# Editing a minibinder along the edge of a CBS domain

The target is a CBS domain-containing protein from the Bacteroidota/Chlorobiota group, and the binder is a 66-residue minibinder. All structures and binding outcomes here are computed predictions, not laboratory measurements.

Target sequence: MKITDILNQRGETVFTVKTDSSAIDAVSIMDKNKVGAVIVLDKKGNVAGILSERDVLYKCYNSGVELKNQTVDNLMTGVEDILIGKIDSTAHDLMNVMLYRKVRHLPVIENEQIVGMLSVEDIMKMMLDSYENESHQLREYIKNPFGVHIYEGNKKKP

Starting design: GLEIIIEMVDDEDGYSLIIIVTDEDGNVYVFKVYIDDDDDDYEVDINVRTTKDGRIVVFITITPKN

The predicted pose of the binder on its target:
């Protein structure tokens, strides 16, 4: 199972902020758009890091910094510390790395450009959908082992 | 080819952007982005790209106005 099977074939939305953006604004974007992380860009448009809900919670609560006084670069996981998924990786390999390294969000890169953001939930959903599809194909084979079909028209799976 | 239409829709505590992308084959992709603040506080840049295998990626960059 390839990462391309997980990424939305009809599109991906990637939210980005700048290193000098306010942390409150980044959190608002995450909350309003139901995303757990945003990509942080430097002034040249290069990836500087990732800011996650866990970064904000952990650093503000444990380190005593107030969110309203922070810029994104003070709270983010910098580019030297982020894990990056390559588009040609398998879902199982990335899931194992994410679980071992305890990261919940992974930017995906193709040709040195970000093409999406994966969460553990995204990978889990795709694995569940793949299992359901395999089970359906097995039921069809058992029902008609000789390949004889009674045509009822083309129906799309809901 | 891509045709891009962006509609702004007000809501209770901000606004939404409806981004409609139509490819050369006529397939339509719809993305909804929520922005929490007033229209004067941020600059929102939208960059739509197609990957090598034909996937649409919409980059939303939010920059504070100073």
């Amino acid at each position: 199972m390839k990462i391309t099977d997980i990424l939305n074939q009809r599109g991906e939305t990637v939210f980005t902020v700048k290193t000098d953006s306010s942390a409150i604004d980044a959190v608002s974007i995450m909350d309003k758009n139901k995303v757990g992380a945003v990509i942080v860009l430097d002034k040249k448009g290069n990836v500087a890091g990732i800011l996650s809900e866990r970064d904000v919670l952990y650093k503000c609560y444990n380190s005593g910094v107030e969110l309203k006084n922070q810029t994104v670069d003070n709270l983010m996981t910098g580019v030297e510390d982020i894990l990056i998924g390559k588009i040609d990786s398998t879902a199982h390999d990335l899931m194992n790395v994410m679980l071992y390294r305890k990261v919940r969000h992974l930017p995906v890169i193709e040709n040195e450009q970000i093409v999406g953001m994966l969460s553990v939930e995204d990978i889990m959903k795709m694995m569940l959908d793949s299992y359901e599809n395999e089970s359906h194909q097995l039921r069809e084979y058992i029902k008609n082992p000789f390949g004889v079909h009674i045509y009822e028209g083309n129906k799309k799976k809901p | 080819g891509l045709e891009i239409i962006i509609e702004m829709v007000d809501d209770e505590d901000g606004y939404s952007l409806i981004i409609i992308v139509t490819d050369e084959d006529g397939n339509v992709y719809v993305f909804k982005v929520y922005i929490d603040d007033d229209d004067d506080d941020y600059e929102v840049d939208i960059n739509v790209r197609t990957t090598k295998d034909g996937r649409i990626v919409v980059f939303i960059t939010i920059t504070p106005k100073n």

The binder's strand 5 lies alongside target residues E12 to T16, pairing with them through backbone hydrogen bonds. Strand 3 rests against target R10, G11, F15, K32 and N33, while strand 4 reaches target D25, Q113 and V115.

Each new design edits the working design, the best so far, and is compared with it. Edits always refer to binder residues.

## Strand 5 and its neighbours

What happens with T51A and I56V? T51 rests on target V115, and I56 pairs its backbone with target E12.

Prediction: Affinity falls, and the model cannot place the binder reliably. Both side chains shrink, which may loosen this end of the interface.

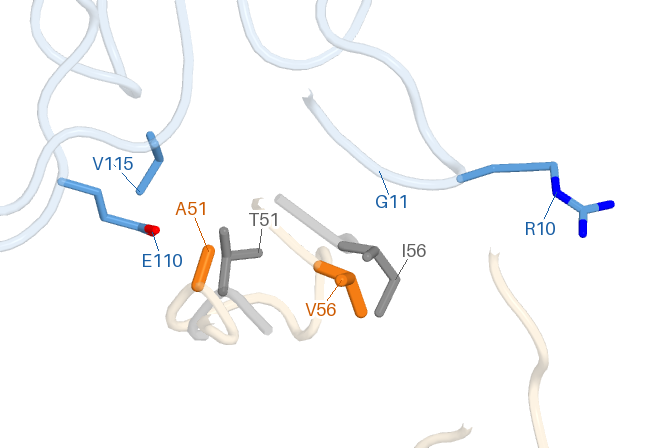
I56V and T51A near target R10, G11, E110 and V115, with old side chains gray, new ones orange and target residues blue. Each close-up shows one of several predicted models, with close polar atoms joined by dashes; the text goes by what most predictions agree on, which may be fewer bonds.

How do R55Q and I62L fare? R55 touches target L7 and forms a salt bridge with target E110. I62 pairs with target T16 and contacts target I29.

Prediction: Binding is reduced, and the placement is uncertain. Glutamine cannot form the salt bridge, and leucine suits a strand less well than isoleucine, so either could be responsible.

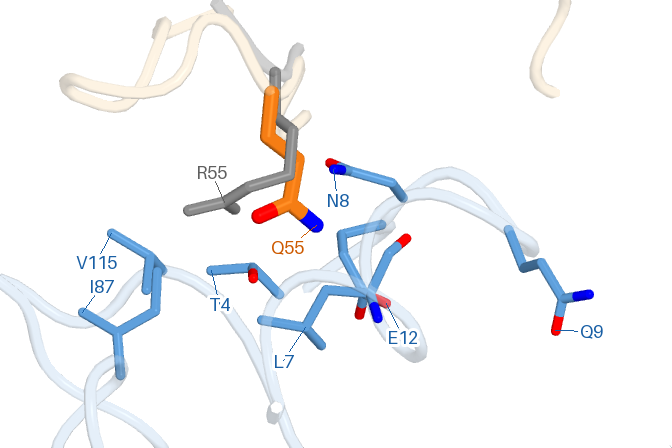
R55Q among target L7, N8, Q9, E12 and V115.

What does I60A do alone? I60 lies against target F15 and makes backbone hydrogen bonds with target V14 and T16.

Prediction: Affinity rises, and this becomes the working design. Alanine keeps the strand pairing and the F15 contact, while binder F31 now reaches target E12 and binder V58 reaches target T13. Less bulk probably lets the chains settle closer.

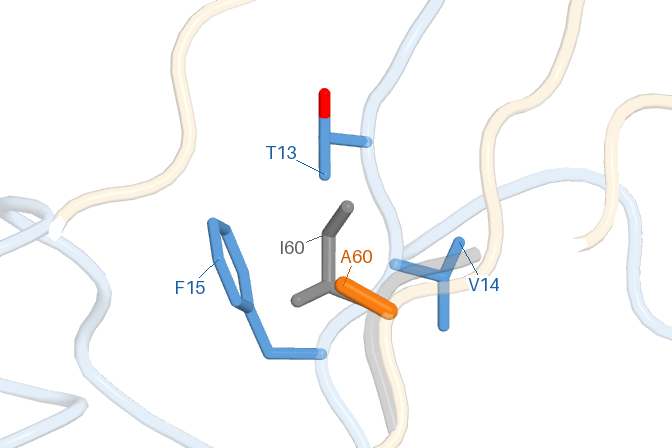
I60A beside target T13, V14 and F15.

Next, what about Y29Q with V57Y? Y29 leans on target R10, and V57 on target V115.

Prediction: Affinity falls sharply, with no dependable binding position. Tyrosine may be too large for valine's spot, or the ring lost beside R10 may matter.

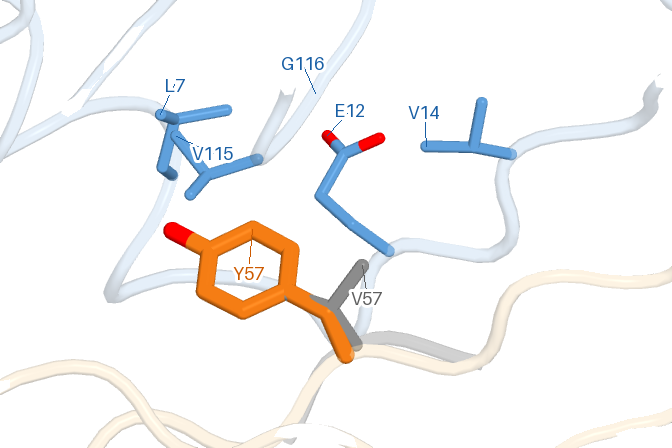
V57Y near target L7, E12, V14 and V115.

What follows from K52Y and I56S? K52 touches target E110, and I56 pairs with target E12.

Prediction: Binding is greatly reduced, and the model finds no convincing arrangement. A positive charge disappears beside an acidic residue, and serine favors strands less than isoleucine does. Both are plausible costs.

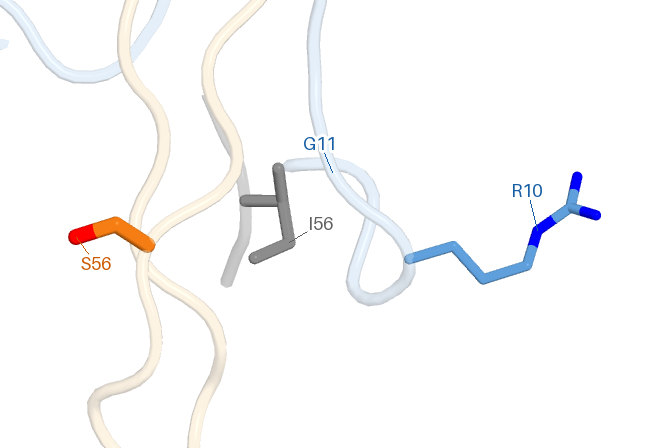
I56S, overlaid on the earlier design's pose, near target R10 and G11.

## Strand 3 and the flanks of the interface

How does the design respond to E7I and K32R? Binder E7 has no lasting contact with the target, and binder K32 only grazes target F15 and N33.

Prediction: Affinity falls and the docking becomes uncertain. Such faint contacts do not explain the result.

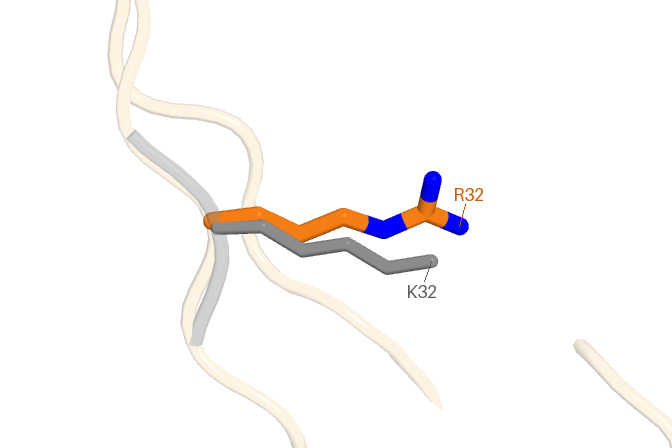
The binder's K32R edit, with no target residue close enough to show.

What comes of F31Y with R55N? F31 covers target G11 and E12, and R55 now lies against target L7 and Q9.

Prediction: Affinity drops steeply, leaving no trustworthy pose. Tyrosine's hydroxyl may fit poorly where the ring meets a glycine, while asparagine lacks arginine's reach and charge.

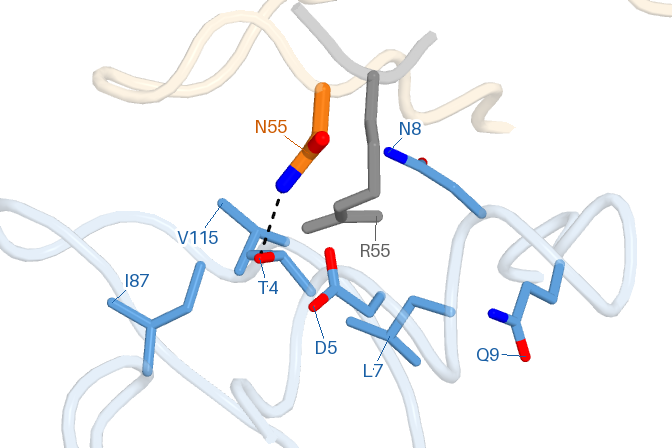
R55N near target T4, L7, N8, Q9 and V115.

And V30T with I35L? Neither V30 nor I35 keeps up any contact with the target.

Prediction: Binding is improved, and both edits join the working design. T30 stays clear of the target and L35 just brushes target K32, too little to account for the gain.

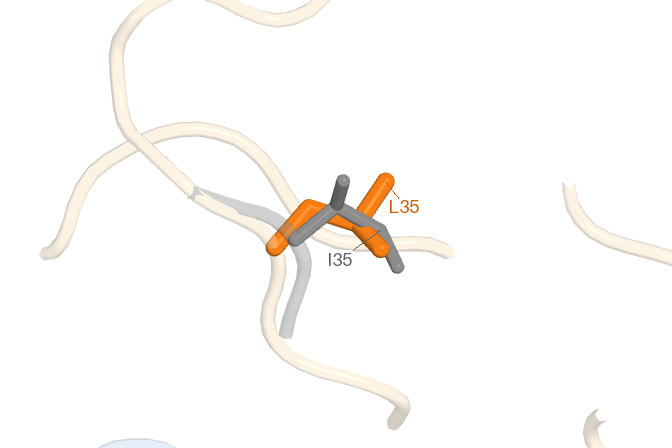
I35L, with no target residue near enough to be drawn.

What if R55N comes with R49H? R49 is only just in reach of target Q113. R55 now contacts target L7, N8 and Q9, forms a salt bridge with target E12 and hydrogen-bonds to the backbone of target V115.

Prediction: Binding is reduced. H49 sits against Q113 and hydrogen-bonds to it. N55 retains L7 and N8, hydrogen-bonding to the latter, but loses Q9, E12 and V115. The new bonds probably fail to replace what the long, charged arginine supplies.

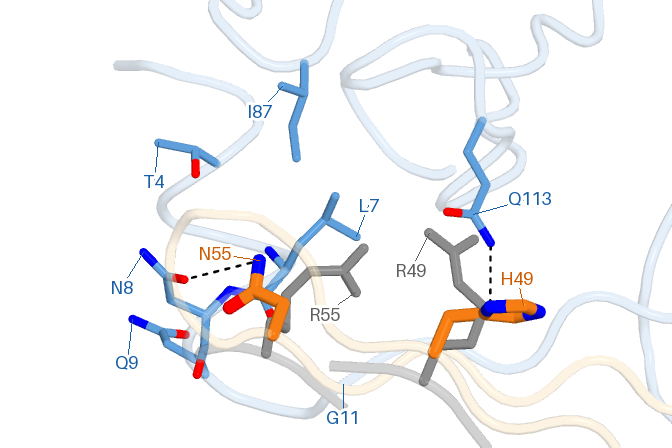
R55N and R49H with target L7, N8, Q9 and Q113.

How do F31Y and F59W work together? F31 lies over target G11 and E12, and F59 nestles against target V14 and I114.

Prediction: Affinity falls a long way, and the binder has no reliable placement. Tryptophan may overfill the hydrophobic patch. F31Y has now appeared in two large losses, which makes it suspect, though it always has a companion edit.

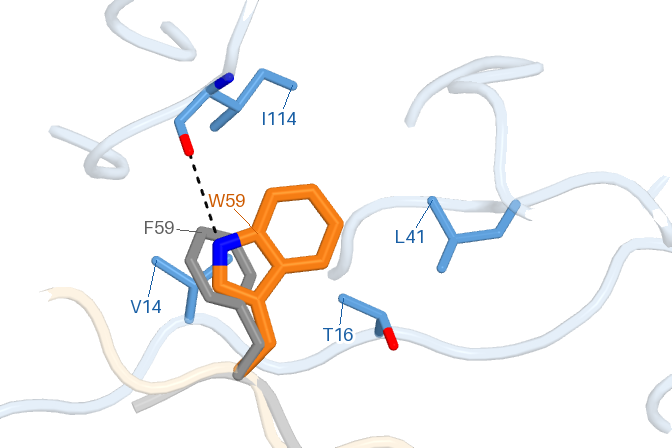
F59W beside target V14, T16, L41 and I114.

## The side facing target D25 and F15

What is the effect of I6T and D41K? Neither I6 nor D41 touches the target consistently.

Prediction: Affinity rises, and the pair is carried forward. T6 remains out of contact, K41 comes just within reach of target D25, and binder A60 stops touching target F15. Trading a negative charge for a positive one near D25 may help, although I6T could also contribute.

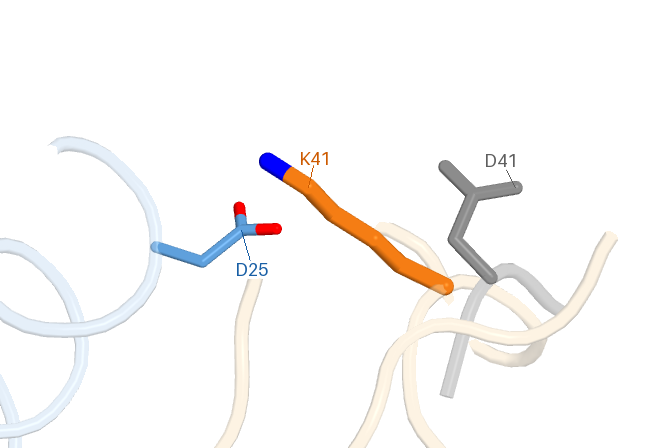
D41K near target D25.

What about V33W with Y42R? V33 contacts target F15, while Y42 rests on target D25 and hydrogen-bonds to it.

Prediction: Binding is much reduced, and the complex cannot be modelled with confidence. Arginine could complement D25 in principle, but losing tyrosine's fit or forcing tryptophan against F15 may outweigh that.

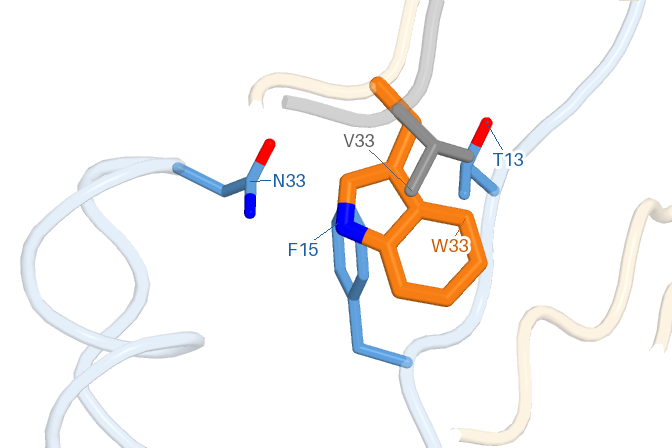
V33W near target T13, F15 and N33.

## Along the paired strands

What happens with N47I and A60P? N47 has no regular target contact, and A60 makes backbone hydrogen bonds with target V14 and T16.

Prediction: Binding is improved, and the working design takes both edits. Proline has no backbone NH and gives up the V14 bond, but it keeps T16 and fits its ring against target T13 and F15. Binder R55 loses its bond to target V115. I47 stays off the target, though this strand-favoring residue might steady the binder's sheet. The credit cannot be divided.

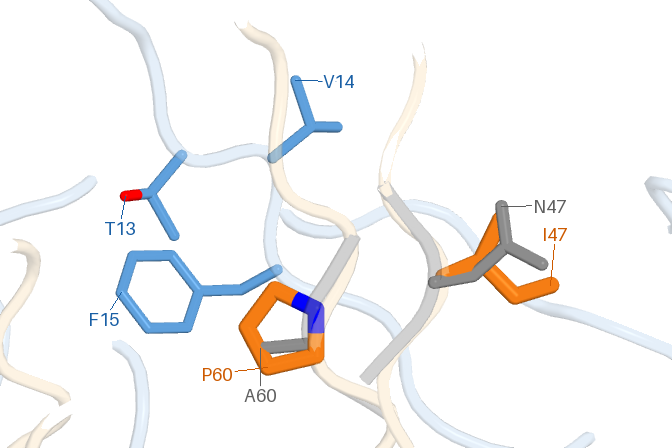
A60P and N47I, with target T13, V14 and F15.

How do K52R and T61Y fare? K52 touches target E110 and makes a backbone hydrogen bond with it. T61 hydrogen-bonds to target T16 and contacts target K18.

Prediction: Affinity falls heavily. R52 keeps only the backbone bond. Y61 spreads over target T16, V17, K18 and L41 but loses the hydrogen bond, and binder T63 now meets K18. The wider contact may be a poor substitute for threonine's compact polar fit, though K52R could share the blame.

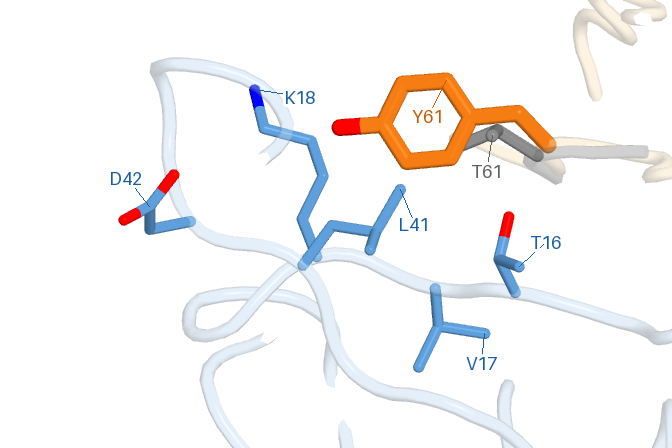
T61Y among target T16, V17, K18 and L41.

What does V58I do on its own? V58 pairs its backbone with target E12 and V14.

Prediction: Binding is reduced. I58 keeps the pairing and adds a contact with target T13. Elsewhere, binder T63 touches target K18 and binder D53 approaches the like-charged target E110. The extra methyl group may nudge the binder into a less favorable position.

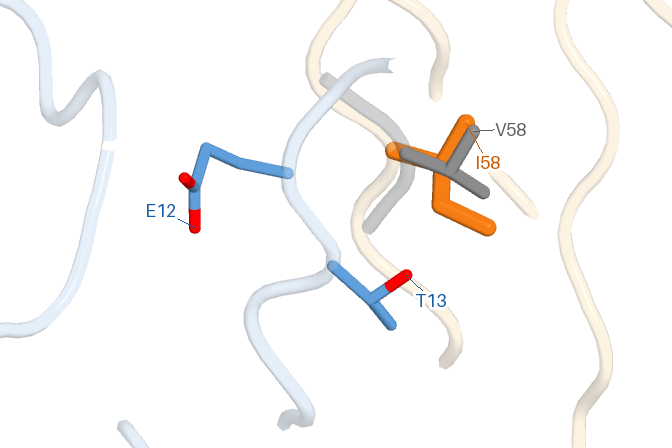
V58I beside target E12 and T13.

What about I4V with P60A? I4 makes no sustained target contact. P60 sits against target T13 and F15 and hydrogen-bonds to target T16.

Prediction: Binding is essentially unchanged, so the working design stays. V4 is also out of contact, and A60 regains the V14 bond while losing the ring's packing. These effects may cancel, suggesting that proline has no clear edge and that N47I may have helped earlier.

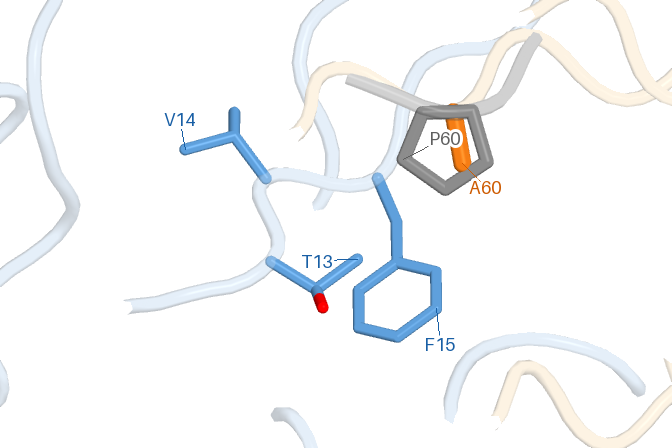
P60A next to target T13, V14 and F15.

## What this target wants

The best design carries I6T, V30T, I35L, D41K, N47I and I60P. Its predicted binding is far better than the starting design's, and its interface is modelled with confidence.

Final design: GLEIITEMVDDEDGYSLIIIVTDEDGNVYTFKVYLDDDDDKYEVDIIVRTTKDGRIVVFPTITPKN

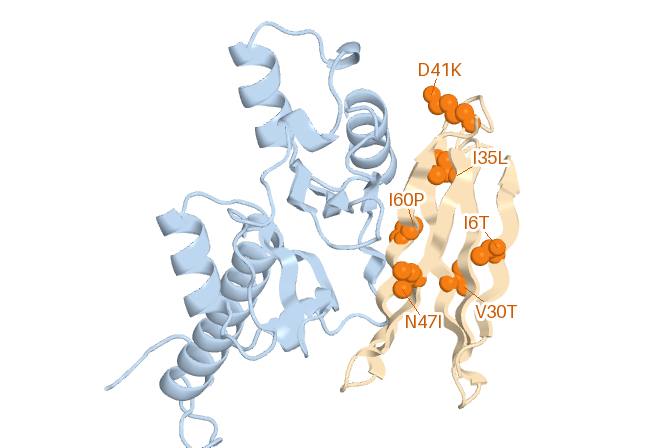
The final complex, with the target pale blue, the binder pale orange and side chains that differ from the start as orange spheres.

The predictions favor an interface built on backbone pairing between binder strand 5 and target E12 to T16. Single edits give the clearest lessons: alanine beats isoleucine at binder position 60, and valine beats isoleucine at 58. Proline also appears to suit 60. Keep these side chains compact.

Other preferences come from paired edits and are less certain. On the binder, the predictions favor strand-forming isoleucines at 56 and 62, compact T51 and V57 against target V115, and V33 against target F15. They favor aromatic Y29 by target R10, F31 over target G11 and F59 on target V14 and I114. Polar fits come from Y42 to target D25 and T61 to target T16, with positive charges at 52 and 55, and perhaps 41.

Avoid bulkier aromatics at binder positions 31, 33, 57, 59 and 61, and shorter neutral replacements for R55. In these predictions, touching more of the target does not by itself make a better design.